Antibody Fv designs against LEPBI_I0950

The target is the putative regulatory protein LEPBI_I0950 from Leptospiraceae.

Target sequence: MSSFPVLNVGFSNVVFVSKILTILLADSAGAKRLRTEAKSENRLIDATCGRKTRSVLVLESGHILLSAIRPESLSKRLETGDNHIGEGEEESED

Starting Fv, numbered sequentially along each chain: VH: QVQLVQSGAEVKKPGSSVKVSCKASGYTFTLSYVNWVRQAPGQGLEWMGRVFFYDGETDYAEKFKKRVTITADKSTSTAYMELSSLRSEDTAVYYCARYRIILGGSPYWGQGTLVTVSS VL: EIVLTQSPDFQSVTPKEKVTITCSANSAAFFLYWYQQKPDQSPKLWVHGDYELASGVPSRFSGSGSGTDFTLTINSLEAEDAATYYCHHRLNSQFTFGGGTKVEIK

Computed backbone of the complex, before any changes:
Amino acid sequence: MSSFPVLNVGFSNVVFVSKILTILLADSAGAKRLRTEAKSENRLIDATCGRKTRSVLVLESGHILLSAIRPESLSKRLETGDNHIGEGEEESED
Amino acid sequence: QVQLVQSGAEVKKPGSSVKVSCKASGYTFTLSYVNWVRQAPGQGLEWMGRVFFYDGETDYAEKFKKRVTITADKSTSTAYMELSSLRSEDTAVYYCARYRIILGGSPYWGQGTLVTVSS
Amino acid sequence: EIVLTQSPDFQSVTPKEKVTITCSANSAAFFLYWYQQKPDQSPKLWVHGDYELASGVPSRFSGSGSGTDFTLTINSLEAEDAATYYCHHRLNSQFTFGGGTKVEIK
């Protein structure tokens, strides 16, 4: 059985890549609406550890995951398959 | 720019099989699904199944589960859909669609492959 | 599994008039897309699940709704908007389309 790919979303939190619908900029109007709805329905997962939310991940289950990692950085991890860079790091990764 | 190019139209007899290919031009990415969707003449869109390129895992619509096989070849950036035991109602345009999940990425759709099943 | 029911199946609309298309799910859909398809063409993503318009889509289009009820609106119909529109969702590994709504110019 091959390993399932995961995406490191910060602070040693991971999600299965196959369960991610999309990754949104946290400041978009759509992302803000999705956060509000998910919170009211107990579908919000906060993986920011208190840092500023940079990304909103929409999961196939309907859960919304908040990450302090910028969408561009998450994109790079997905394109290269490299999940080790930035483990435990905050928003200063540049 | 990524383009999905599907194999050409096919005419098949009832009871036979068809295998449609869907090749991404220009590069390979493995952390994505390829979905297969068909459309019979004058009808709506009907999802058949998907494959995750990285590990080849599949999900099939219940209607097609016994007759469809979807595969992926990472080395050629090509997905395949094979439908067996063809019937006249399988006459349709078959589409592949490939997603990137980053930044709300829009899916890429192939041009469609017409499969005609007639005696 | 989830079923998407679109209404109406067909509309013939005078140019510049408002078009409203509804999509109802039999259970909550959290990220529902809209596609446009013209004859002999592949479907095109038109409105994202966060209601952002896909690239190149005119601002006369908008998506709205939540829970089980979703709407695609064309504020002022143009000739090039004649097409079939599909709602679509992905949930729990399922990839589902509504039955479609064909919009014609009267």
């Amino acid at each position: 059985m091959s390993s399932f790919p995961v995406l490191n979303v910060g602070f040693s939190n991971v999600v299965f890549v196959s369960k991610i619908l999309t990754i949104l900029l946290a400041d978009s109007a759509g992302a803000k609406r999705l956060r509000t709805e998910a919170k009211s329905e107990n579908r919000l997962i906060d993986a920011t550890c208190g840092r500023k939310t940079r990304s909103v991940l929409v999961l196939e289950s309907g859960h919304i995951l908040l990450s302090a990692i910028r969408p561009e950085s998450l994109s790079k991890r997905l394109e290269t398959g490299d999940n080790h860079i930035g483990e435990g790091e905050e928003e200063s990764e540049d | 720019q990524v383009q999905l190019v599907q194999s050409g139209a096919e005419v098949k007899k009832p009871g036979s099989s068809v295998k449609v290919s869907c090749k991404a031009s220009g590069y390979t990415f493995t952390l994505s699904y390829v979905n297969w969707v068909r459309q019979a003449p004058g009808q709506g869109l009907e999802w058949m199944g998907r494959v995750f390129f990285y590990d080849g895992e599949t999900d099939y619509a219940e209607k097609f589960k016994k007759r469809v096989t979807i595969t992926a070849d990472k080395s050629t950036s090509t997905a395949y859909m094979e439908l067996s035991s063809l019937r006249s109602e399988d006459t349709a345009v078959y589409y592949c669609a490939r997603y990137r999940i980053i930044l709300g990425g829009s899916p890429y759709w192939g041009q469609g492959t017409l499969v005609t099943v007639s005696s | 599994e989830i079923v998407l029911t679109q209404s109406p199946d067909f509309q013939s609309v005078t140019p510049k008039e408002k078009v409203t298309i509804t999509c109802s799910a039999n259970s909550a859909a959290f990220f529902l897309y809209w596609y446009q398809q013209k004859p002999d063409q592949s479907p095109k993503l038109w409105v994202h699940g966060d209601y952002e318009l896909a690239s190149g889509v005119p601002s006369r289009f908008s998506g709205s709704g939540s829970g089980t009820d979703f709407t695609l609106t064309i504020n002022s119909l143009e000739a090039e908007d004649a097409a079939t529109y599909y709602c679509h969702h992905r949930l729990n590994s399922q990839f589902t389309f509504g039955g479609g709504t064909k919009v014609e110019i009267k």

All structures here are predicted, and the binding outcomes are computed from their interfaces rather than measured.

As long as heavy-chain I102S and light-chain L91S are included, the binder is predicted to fall far short of the baseline, initially the starting Fv. Ile102 lies against target helix residues Ser75 and Leu78, while Leu91 only grazes target Glu60 and Gly62. Serine offers much less surface at either site, and the mutant has no reliable modelled placement.

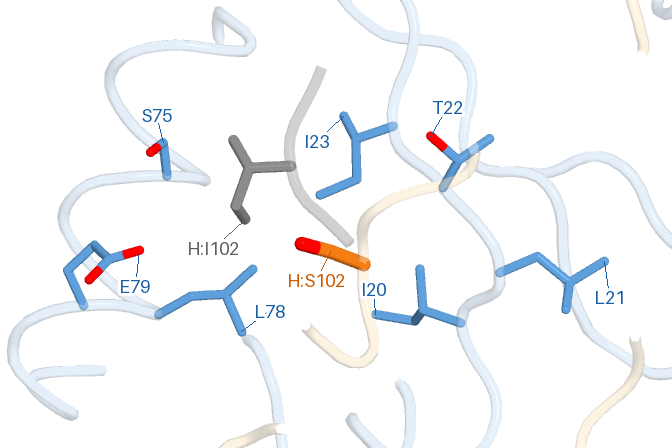
Heavy-chain I102S laid onto the earlier pose near target Ser75 and Leu78, with the old side chain gray, the new one orange and target residues blue. The close-ups each come from a single predicted structure, whose polar contacts are dashed; the text goes by what most predictions agree on, which may be fewer bonds.

When heavy-chain R50Y and Y54S are introduced, predicted binding declines sharply. Arg50 forms a salt bridge with target Glu60, and Tyr54 rests on target Pro5. Removing both a charge pair and a ring contact may explain why no dependable pose emerges.

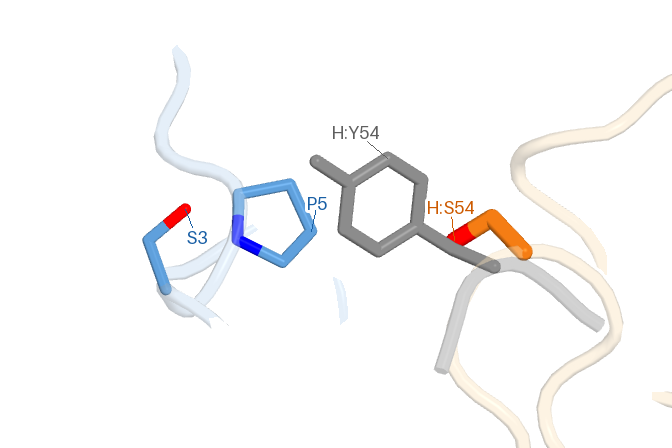
Heavy-chain Y54S laid onto the earlier pose beside target Ser3 and Pro5.

With heavy-chain F52V and light-chain F31L, the mutant is expected to bind far more weakly. Phe52 covers target Ser18, and Phe31 fills a mostly hydrophobic patch of target Leu21, Thr22, Leu34 and Val58. The replacements remain nonpolar but are smaller, suggesting that at least one site needs the ring. Their placement is uncertain.

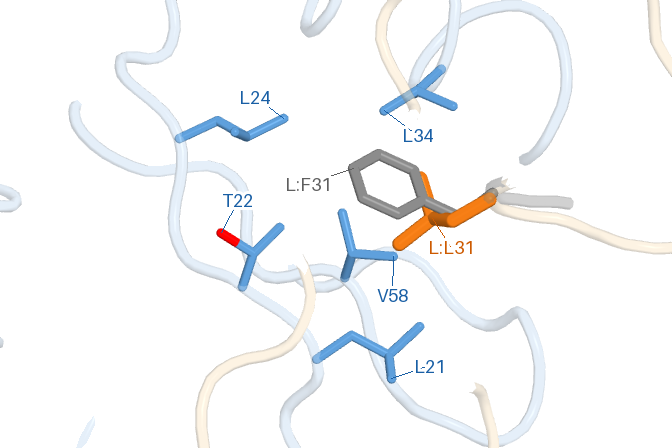
Light-chain F31L laid onto the earlier pose among target Leu21, Thr22, Leu34 and Val58.

For predicted binding, light-chain F30D with L91Q is highly detrimental. Phe30 lies against target Arg43 and Gly62, and Leu91 skims the same Gly62 loop. Aspartate could in principle pair with the arginine, but no credible complex results, perhaps because this area needs nonpolar cover.

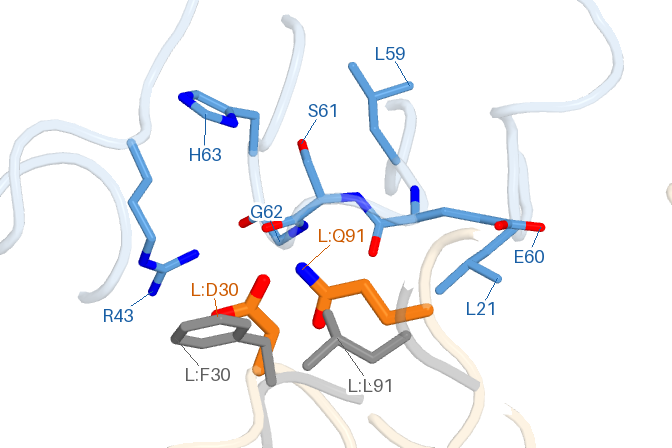
Light-chain F30D and L91Q laid onto the earlier pose near target Arg43, Glu60 and Gly62.

Under heavy-chain L31M and light-chain G49N, the modelled interface becomes much weaker. Leu31 touches target Pro5 and Leu78, and the Gly49 backbone hydrogen-bonds to target Arg33. Methionine is a mild substitution, whereas asparagine may crowd the space that glycine leaves. Without a settled pose, the cause stays open.

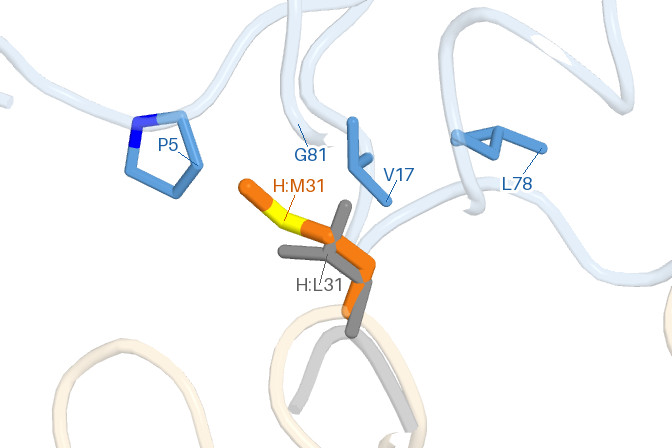
Heavy-chain L31M near target Pro5, Val17 and Leu78.

The heavy-chain Y99R and I102R mutant is a predicted improvement. Neither residue at 99 holds a steady target contact here. Arg102 gives up isoleucine's contacts with target Ser75 and Leu78 and just reaches target Glu79, while heavy-chain Ile101 and Leu103 lose their backbone hydrogen bonds to the target's Thr22–Ile23 strand. Charge attraction may help, but these contacts do not readily explain the gain. Both changes enter the baseline.

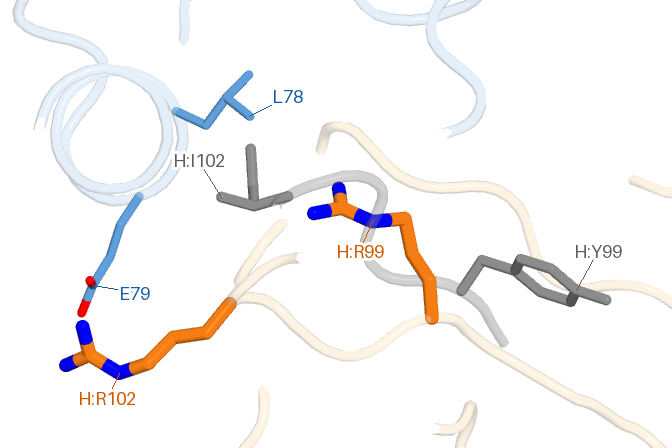
Heavy-chain I102R and Y99R near target Leu78 and Glu79, with the old binder laid onto the new pose.

As long as heavy-chain Y27F and light-chain S93G are present, the binder is expected to outbind this baseline. Position 27 has no consistent target contact either way. Ser93 by now only brushes target Glu60, whereas Gly93 hydrogen-bonds to it through the backbone, possibly thanks to glycine's flexibility. Heavy-chain Leu103 also gains contact with target Pro71 and a backbone hydrogen bond to target Ser75. Both changes carry forward.

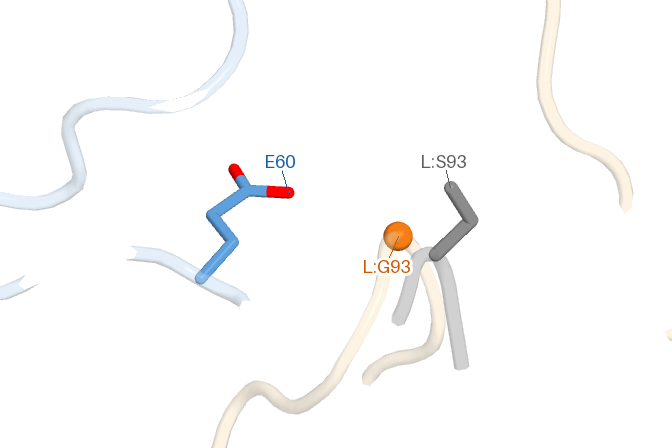
Light-chain S93G beside target Glu60.

When heavy-chain I101P and light-chain F30D are introduced, predicted binding declines. Ile101 nestles among target Ile20, Ile23 and Leu78, and Phe30 covers target Gly62. The mutant docks differently, with the Pro101 backbone hydrogen-bonding to target Thr22 and Asp30 grazing target Ser3. These polar contacts appear to be a poor exchange for hydrophobic ones.

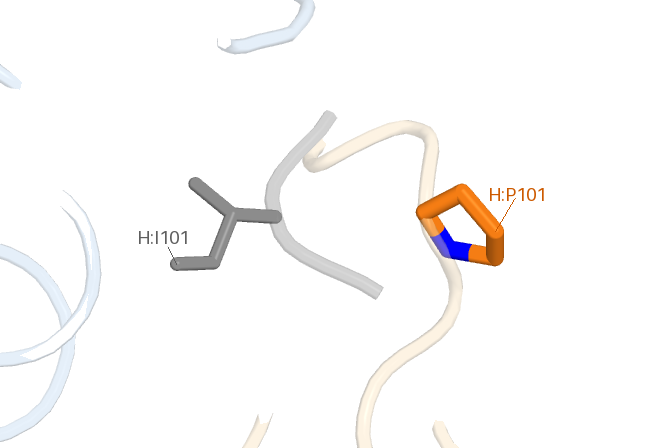
Heavy-chain I101P, with the old binder laid onto the new pose and no target residue close enough to draw.

Heavy-chain Y54L with L103M gives a mutant computed to bind much more weakly. The pose shifts: position 54 moves from target Pro5 to Glu72, and position 103 leaves target Leu24, Leu25, Pro71 and Ser75 for Ile20, Leu21 and Leu78. Both replacements are hydrophobic, so shape may matter at one or both sites.

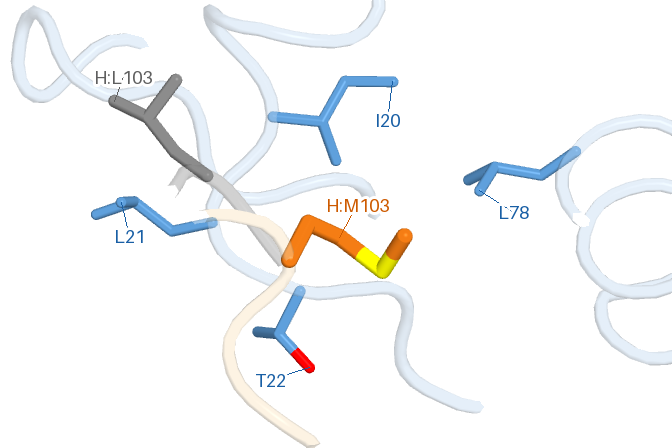
Heavy-chain L103M near target Ile20, Leu21 and Leu78, with the old binder laid onto the new pose.

For modelled binding, heavy-chain D55V with light-chain L91N is strongly detrimental. Asp55 makes only glancing contact with target Phe4, while Leu91 now sits against target Ser61. The mutant cannot be placed with confidence. Polar residues may suit position 91 poorly, although the partner changes confound that reading.

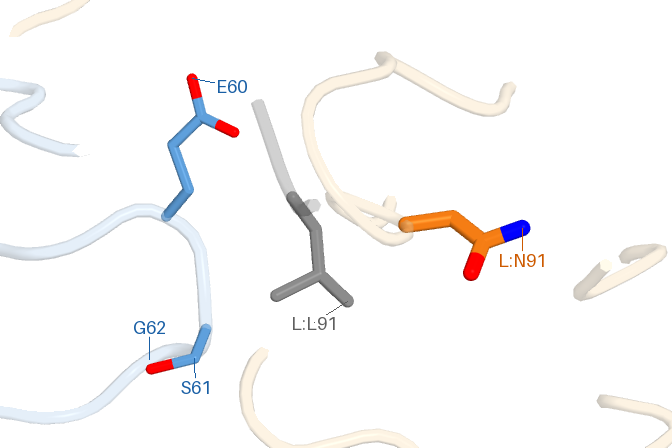
Light-chain L91N beside target Glu60, Ser61 and Gly62.

Under heavy-chain E57P and light-chain Y33F, the interface is predicted to weaken. Pro57 reaches target Phe4, where Glu57 has no steady contact, and Phe33 settles against target Leu21, which Tyr33 only skims. However, heavy-chain Phe52 loses contact with target Pro5, and the backbone hydrogen bonds from heavy-chain Leu103 to target Ser75 and light-chain Gly93 to target Glu60 disappear. The losses seem to outweigh the gains.

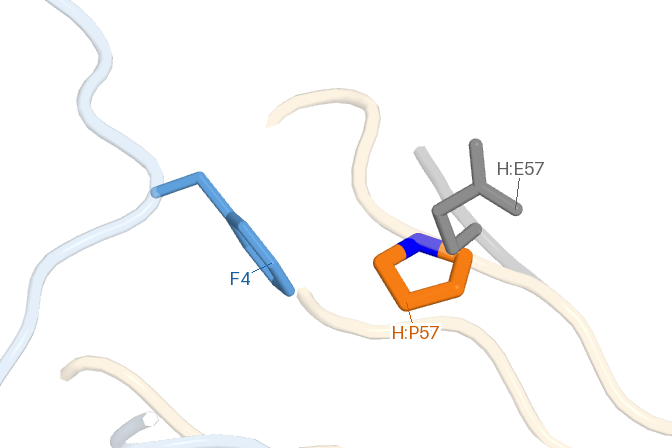
Heavy-chain E57P beside target Phe4.

The heavy-chain E57I and R99Q mutant is predicted to be severely impaired. Glu57 has no lasting target contact, but in the current baseline Arg99 hydrogen-bonds to target Thr22 and the backbone of target Leu21. Glutamine is shorter and uncharged and may not sustain those bonds. No trustworthy pose is found.

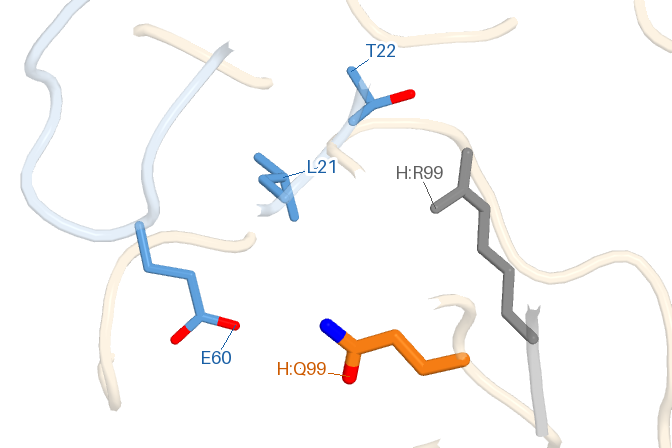
Heavy-chain R99Q laid onto the earlier pose near target Leu21, Thr22 and Glu60.

As long as heavy-chain R50N and R99I are included, the binder is expected to trail the baseline by a wide margin. Asparagine cannot reproduce the Arg50 salt bridge to target Glu60, and isoleucine's side chain cannot hydrogen-bond to target Leu21 or Thr22. The docking is again unresolved, consistent with the earlier replacements of either arginine.

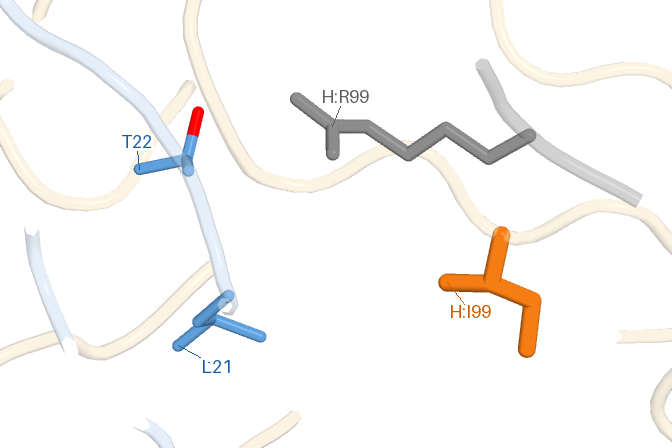
Heavy-chain R99I laid onto the earlier pose near target Leu21 and Thr22.

When heavy-chain L103N and light-chain L91Q are introduced, modelled binding drops steeply. In an altered pose, Asn103 leaves target Leu24, Leu25 and Pro71, hydrogen-bonds to the target backbone at Val17, Ile20 and Leu21, and touches target Leu78. Gln91 leaves target Ser61 and just reaches Thr80. As with methionine at 103, the new contacts apparently do not make up for the lost leucine fit.

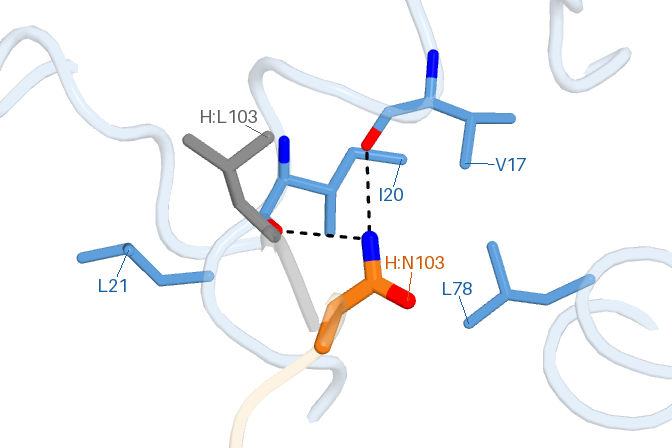
Heavy-chain L103N near target Val17, Ile20, Leu21 and Leu78, with the old binder laid onto the new pose.

With heavy-chain R102F and light-chain F95N, the mutant is predicted to bind far more weakly. Arg102 forms a salt bridge with target Glu79 in this baseline, which phenylalanine cannot do. Phe95 has no steady target contact, so any effect there may act through the Fv's own structure. The mutant has no clear binding pose.

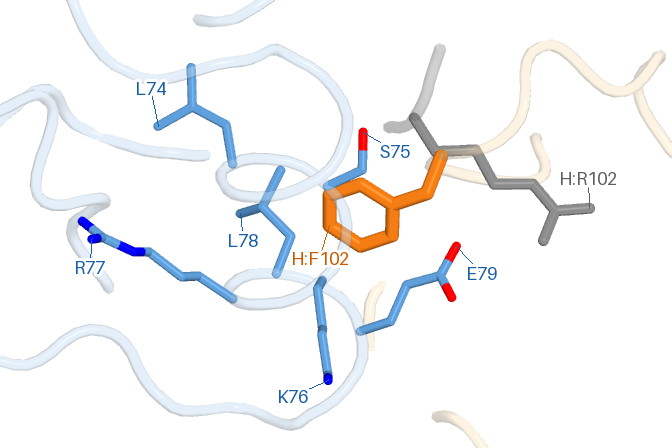
Heavy-chain R102F laid onto the earlier pose near target Ser75, Leu78 and Glu79.

For predicted binding, heavy-chain V34A with G105S is beneficial. Neither position steadily touches the target before or after, and heavy-chain Leu103 loses its contact with target Pro71. The contacts do not explain the gain, which might come from altered loop support. Both changes are kept.

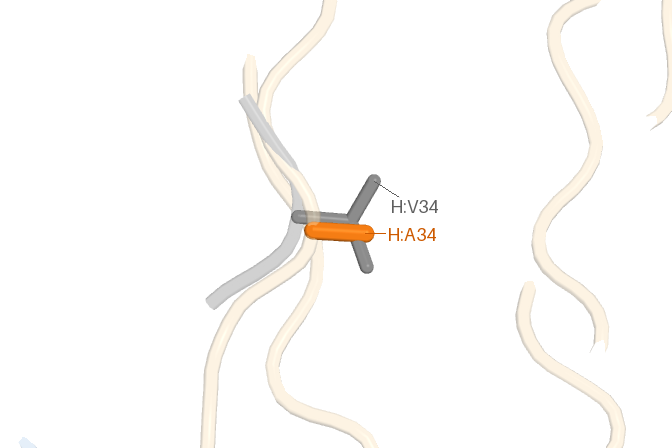
Heavy-chain V34A, with no target residue close enough to draw.

The best design overall combines heavy-chain Y27F, V34A, Y99R, I102R and G105S with light-chain S93G. Its predicted binding is far better than the starting Fv's, with moderate confidence in the modelled interface.

Final sequence: VH: QVQLVQSGAEVKKPGSSVKVSCKASGFTFTLSYANWVRQAPGQGLEWMGRVFFYDGETDYAEKFKKRVTITADKSTSTAYMELSSLRSEDTAVYYCARRRIRLGSSPYWGQGTLVTVSS VL: EIVLTQSPDFQSVTPKEKVTITCSANSAAFFLYWYQQKPDQSPKLWVHGDYELASGVPSRFSGSGSGTDFTLTINSLEAEDAATYYCHHRLNGQFTFGGGTKVEIK

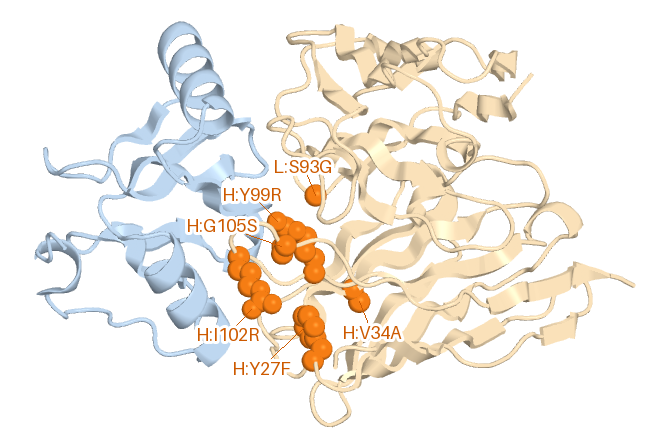
The final complex, with the target pale blue, the binder pale orange and side chains that differ from the start as orange spheres.

The predictions favor hydrophobic cover over the target's strand residues and the adjoining helices. Light-chain Phe31 sits on target Leu21, Leu34 and Val58, heavy-chain Ile101 on target Ile20, Ile23 and Leu78, and heavy-chain Leu103 on target Leu24 and Leu25. Heavy-chain Leu31 and Tyr54 cover target Pro5, heavy-chain Tyr33 and Phe52 meet target Ser18, and light-chain Phe30 and Leu91 flank the target's Ser61–Gly62 loop.

Among polar contacts, the predictions favor arginine at heavy-chain 50 for target Glu60, at 102 for target Glu79, and at 99 for the target Leu21 backbone. Glycine at light-chain 93 suits a backbone hydrogen bond to target Glu60. The models disfavor removing these arginines, shrinking the contacting aromatics, replacing heavy-chain Ile101 or Leu103, and putting polar side chains at light-chain 30 or 91. Every mutant carries two changes, so each single-position preference remains an inference.